Reshaping a minibinder against DNA polymerase V

A tyrosine near the start of our target, a chain from Erwinia DNA polymerase V, sits among the side chains of a 72-residue minibinder. The binder's third helix covers that ring, while its second lies across a neighboring hydrophobic patch. All structures and binding outcomes here are computed, with nothing measured at the bench.

Target: MARTYEIKSAFLNSIKRDATKGQVVNTSDFVKELEKVNHHFTRREANEWIDYYQPSWREYAEEGYELKRFFLMNMGYTR

Starting binder: MLETLARRVIAIGENAKDRDPDEVYAQQMTILIEMAQLAKAAGLDDETRTALETAFEAQDRQLDYIRRRRAS

Computed backbone of the complex, before any changes:
């Protein structure tokens, strides 16, 4: 049974600080956090979830097959 | 403390008229990131979970607004 709360929490827990981009998420970290709460997303599914549910996060790198890095836009309002 | 942050997320969405919807969402997201960090440090109890769920629901309303706007 999918739990929306758990998926959102996994996303938040996967966020890391980056010296250049501010707040970043990579696909592999998000998949790992989802697995901790018993959600088994493929890389593609994880990337699609971010694209649909996290509209202010922008892809800025792809480091391998469906291994992407996203950063939170508009960080000037959050500092 | 988390209840106060949840109310901020709600207020940001309710006062979003005439603002860029993506900026509003990003502002809400920044608060959610702080809430998640505080919840991790303090431990997840019923009050912490309730505050996070409340903030998630407020941001879901903002997401629905963005989607409707983009679908038009």
């Amino acid at each position: 049974m999918a739990r929306t709360y758990e998926i959102k929490s996994a996303f938040l827990n996967s966020i890391k600080r980056d010296a250049t981009k501010g707040q970043v998420v990579n696909t592999s970290d998000f998949v790992k956090e989802l697995e901790k709460v018993n959600h088994h997303f493929t890389r593609r599914e994880a990337n699609e979830w971010i694209d649909y549910y996290q509209p202010s996060w922008r892809e800025y790198a792809e480091e391998g097959y469906e291994l992407k890095r996203f950063f939170l836009m508009n960080m000037g309002y959050t500092r | 403390m988390l209840e106060t942050l949840a109310r901020r997320v709600i207020a940001i969405g309710e006062n979003a008229k005439d603002r860029d919807p993506d900026e509003v969402y990003a502002q809400q997201m920044t608060i959610l990131i702080e809430m998640a960090q505080l919840a991790k440090a303090a431990g997840l109890d019923d009050e912490t979970r309730t505050a996070l769920e409340t903030a998630f629901e407020a941001q879901d309303r903002q997401l629905d607004y963005i989607r409707r706007r983009r679908a038009s």

Each mutant makes one change to the reference, the best binder so far.

D22E, in the second helix, is a large predicted loss for binding. The aspartate makes a backbone hydrogen bond with target S56. With glutamate, just one carbon longer, the binder cannot be placed reliably, so the cause is unclear.

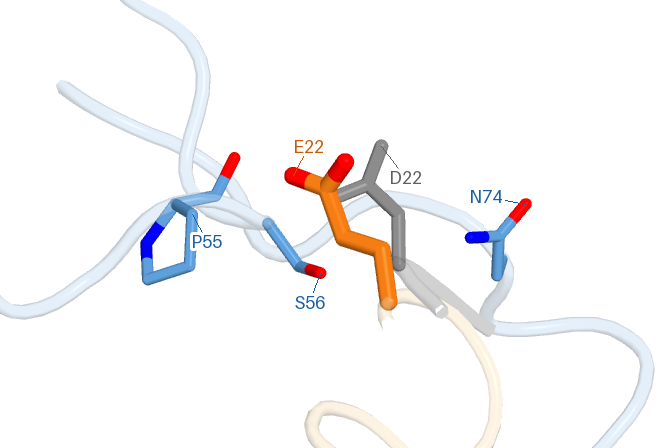
D22E overlaid on the reference pose, with the old side chain gray, the new one orange, and target P55, S56 and N74 blue. These views use one predicted model apiece and draw its polar contacts as dashes; the text counts only contacts that most of the models share.

F56K, in the third helix, leaves predicted binding about level. Phenylalanine rests against target Y5, K8 and L12, whereas lysine keeps K8 and hydrogen-bonds to S9. Binder Q59 also gains a hydrogen bond to K8, so polar contacts may offset the lost packing.

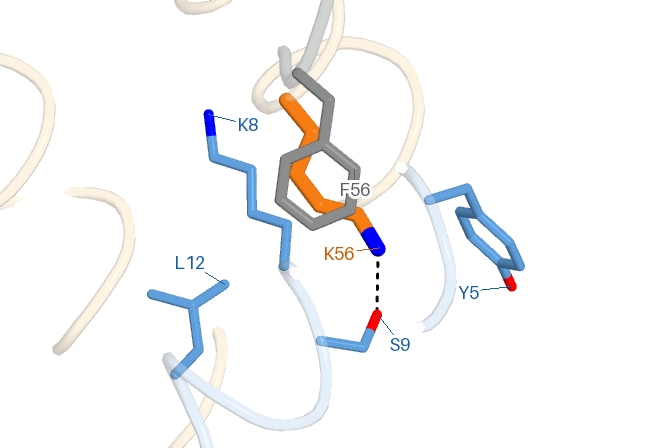
F56K with target Y5, K8, S9 and L12.

Per the model, L52M probably does little to affinity. Both side chains reach from the third helix to target Y5, suggesting that one greasy residue can stand in for the other.

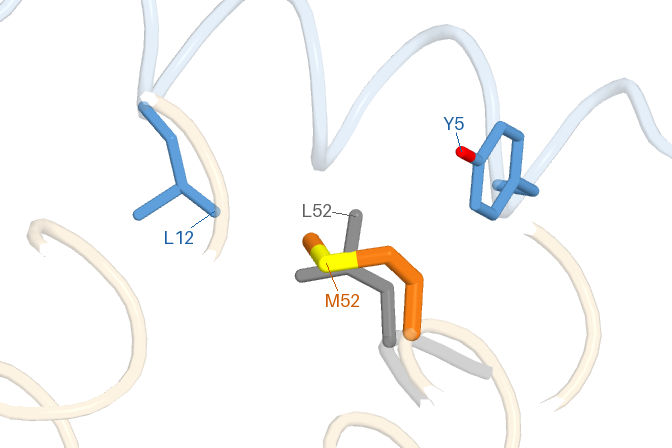
L52M beside target Y5 and L12.

The F56W mutant is expected to associate less readily than the reference. Tryptophan keeps phenylalanine's partners and adds target S9, but binder R49 and L52 lose their hold on target Y5. The larger ring may crowd them away.

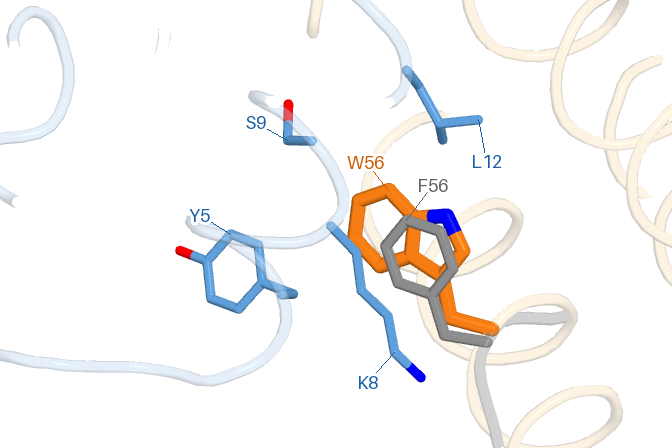
F56W with target Y5, K8, S9 and L12.

L63Y, further along the third helix, is a computed loss for binding. Leucine sits against target Y53 and P55. Tyrosine keeps P55 but trades Y53 for a hydrogen bond to the target backbone at Y52, apparently a poor exchange for nonpolar packing.

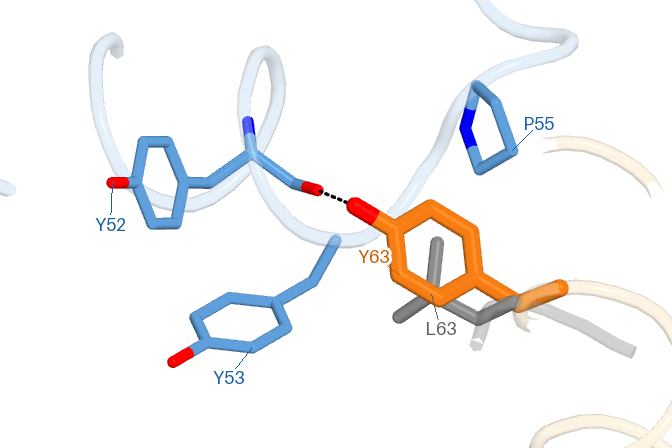
L63Y near target Y52, Y53 and P55.

With A26V, in the second helix, modelled binding holds about steady. Alanine touches target N74, while the bulkier valine meets L72 and M75. That hydrophobic contact may be balanced by losses elsewhere, including the bond between binder D22 and target S56.

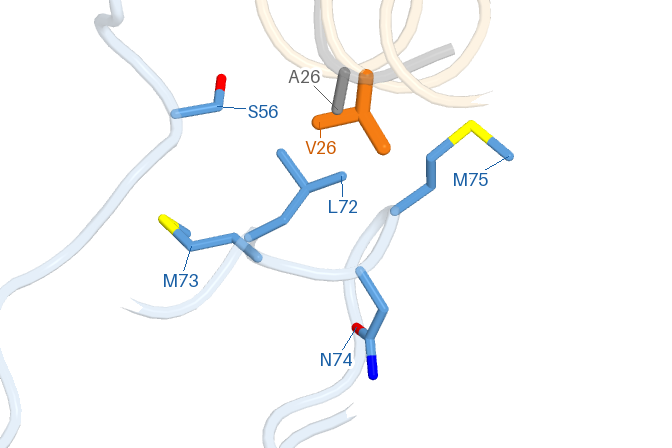
A26V among target S56, L72, M73, N74 and M75.

K40Y lowers affinity, according to the model. This second-helix lysine only grazes target N13, and tyrosine finds no lasting partner. Binder E23 and M29 lose contact with target N74 and F11, but they also do so in the neutral A26V, leaving the drop unexplained.

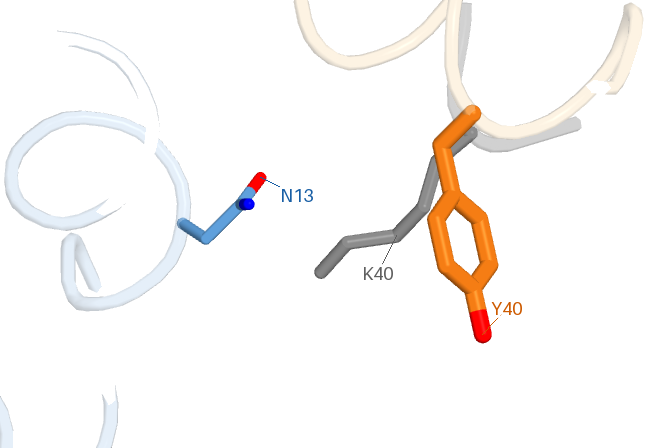
K40Y beside target N13.

The L44E mutant is predicted to bind more readily than the reference. Leucine in this binder loop just brushes target Y5, and glutamate makes no stable contact, so the interface offers no clear reason. A charge may simply suit the loop better. L44E is carried forward.

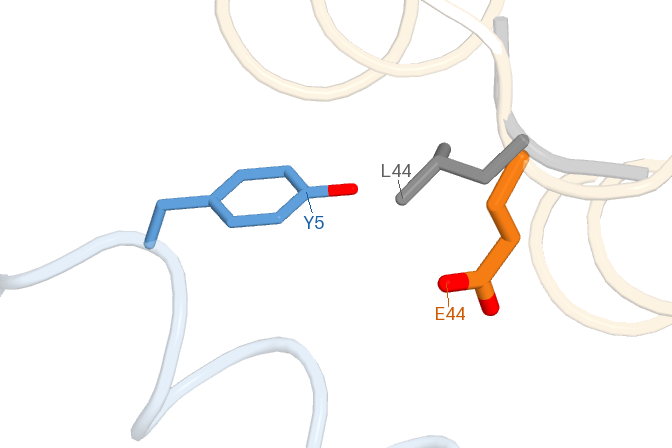
L44E beside target Y5.

I33K, in the second helix, is a large loss for predicted binding. Isoleucine nestles against target I15 and Q23, and lysine retains only I15. The likely cost is putting a charge into a mostly greasy patch.

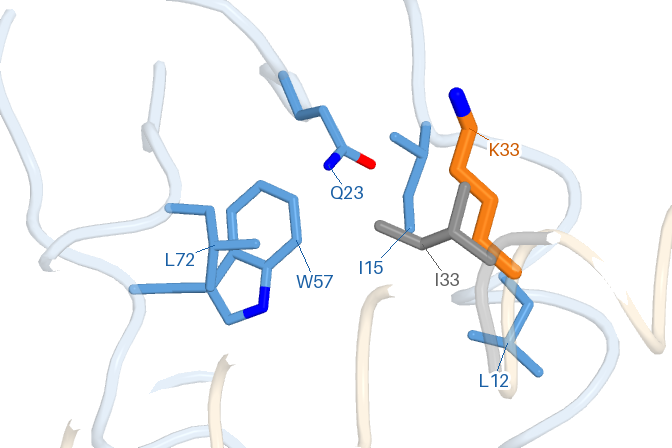
I33K among target L12, I15, Q23, W57 and L72.

For I33A, computed binding moves downward. Alanine gives up isoleucine's packing against target I15 and Q23 and scarcely reaches L12 and I15. The drop is smaller than with lysine, suggesting that a gap here costs less than a charge.

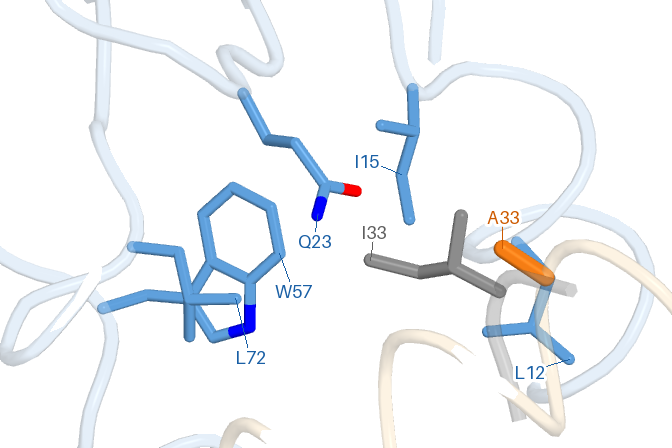
I33A among target L12, I15, Q23, W57 and L72.

Per the model, Q27L boosts affinity. The second-helix glutamine skims target Y77, and leucine has no consistent partner, though binder E23 regains target N74. The contacts explain little, but leucine's preference for helices may help. Q27L joins L44E in the reference.

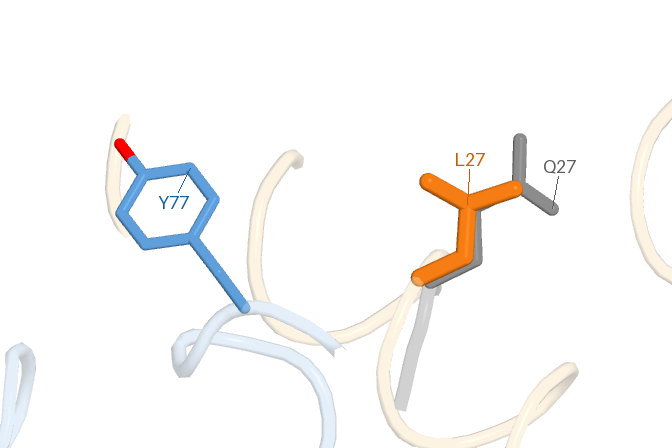
Q27L beside target Y77.

The T30E mutant is expected to bind less readily than this reference. Threonine, also in the second helix, leans on target M75, while glutamate only grazes L72 and N74. Binder A26 and I66 lose contacts too. A carboxylate probably fits poorly beside these largely nonpolar neighbors.

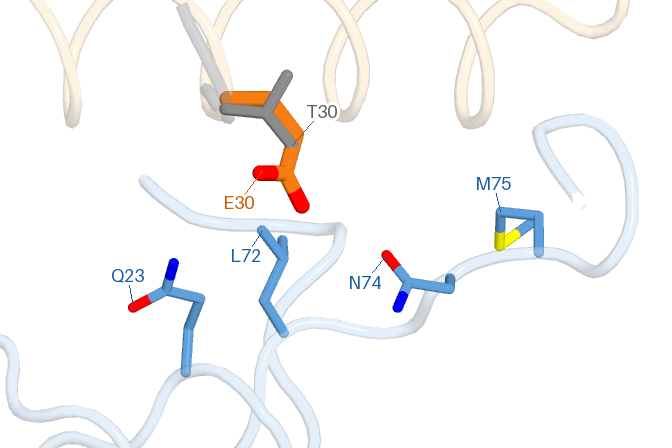
T30E near target Q23, L72, N74 and M75.

Y25Q is predicted to be binding-neutral. The second-helix tyrosine lies against target Q54 and P55, hydrogen-bonding to Q54 and the Y53 backbone. Glutamine keeps the packing and the backbone bond, and swaps the Q54 bond for bonds and packing with target S56. Binder D22 and A26 lose their own bonds to S56, which may even things out.

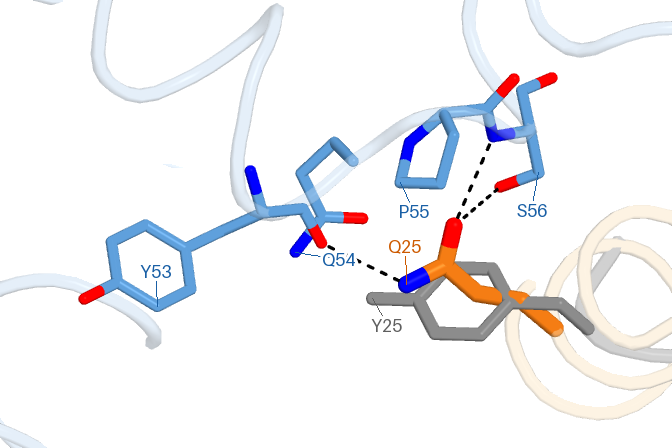
Y25Q with target Y53, Q54, P55 and S56.

With L52Q, modelled binding goes down. Glutamine still touches target Y5, as leucine does, and even adds a hydrogen bond to it, while binder A26 loses its bond to target S56. Since methionine is tolerated, this position seems to prefer a nonpolar side chain.

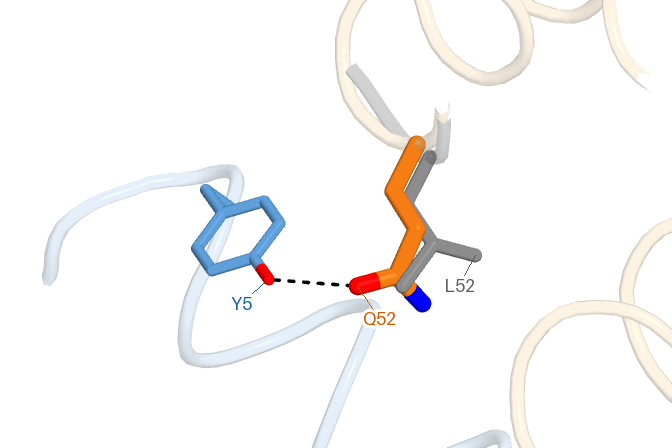
L52Q beside target Y5.

K40R probably leaves affinity unchanged in the model. Arginine, like lysine, makes only glancing contact with target N13. Given the tyrosine result, a flexible, positively charged residue may suit this edge of the interface.

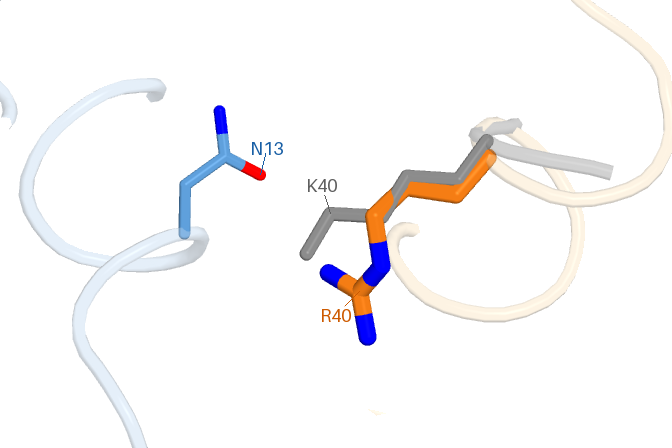
K40R beside target N13.

The R67Q mutant is predicted to associate about as readily as the reference. Both residues, late in the third helix, rest on target Y52 and hydrogen-bond to its backbone, so the charge appears dispensable.

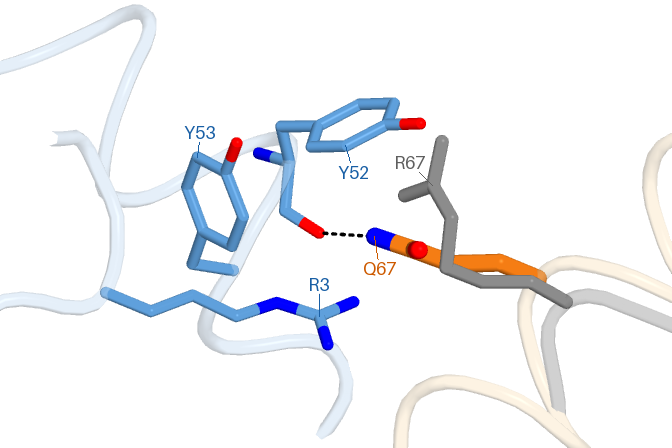
R67Q near target R3, Y52 and Y53.

Y25H is a predicted gain for binding. Histidine keeps tyrosine's packing against target Q54 and P55, drops the hydrogen bonds to Y53 and Q54, and both touches and hydrogen-bonds to S56. Binder D22 and A26 lose their bonds to S56, and A26 picks up target M75. Glutamine produces a similar rearrangement without a gain, so the compact ring may matter, though the contacts do not settle it. Y25H is kept.

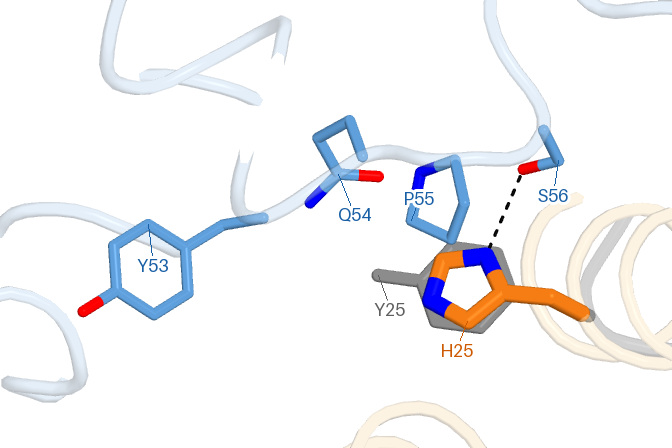
Y25H with target Y53, Q54, P55 and S56.

The best design combines Y25H, Q27L and L44E, and is predicted to bind far better than the starting binder. In its confidently modelled interface, binder L27 meets target M75 and binder E44 hydrogen-bonds to target Y5, although neither contact is present when those changes first appear.

Final binder: MLETLARRVIAIGENAKDRDPDEVHALQMTILIEMAQLAKAAGEDDETRTALETAFEAQDRQLDYIRRRRAS

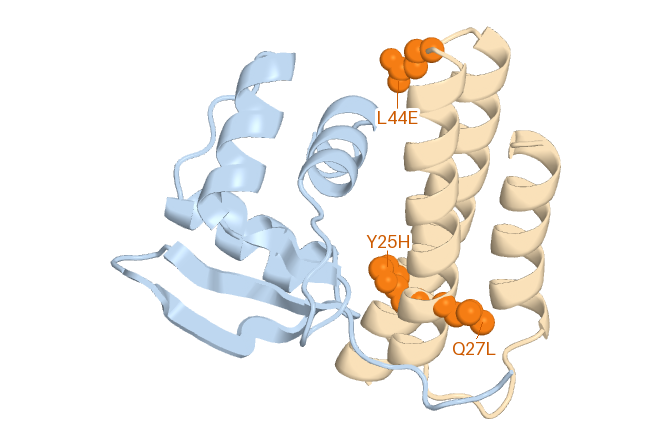
The final complex, with the target pale blue, the binder pale orange and the changed side chains as orange spheres.

The predictions favor a hydrophobic center of well-fitted side chains. Binder I33 covers target I15 and Q23, and does better than either a tiny or a positively charged replacement. Nearby, binder M29 meets target W57 and L72, and binder L32 and A36 meet target L12, though these three are untested. Against target Y5, binder position 52 prefers leucine or methionine to glutamine, and position 56 accepts phenylalanine or lysine but fares worse with tryptophan.

Along the target's Q54 to S56 loop, the predictions favor histidine at binder position 25 and leucine at 63. Position 22 is best left as aspartate, which ends up in a salt bridge with target R58, while binder D60 pairs with target K8. Around the rim, they favor leucine at 27, glutamate at 44, lysine or arginine at 40, and arginine or glutamine at 67. They argue against glutamate at 22 or 30, tyrosine at 40 or 63, and giving up a well-placed leucine merely to add a hydrogen bond.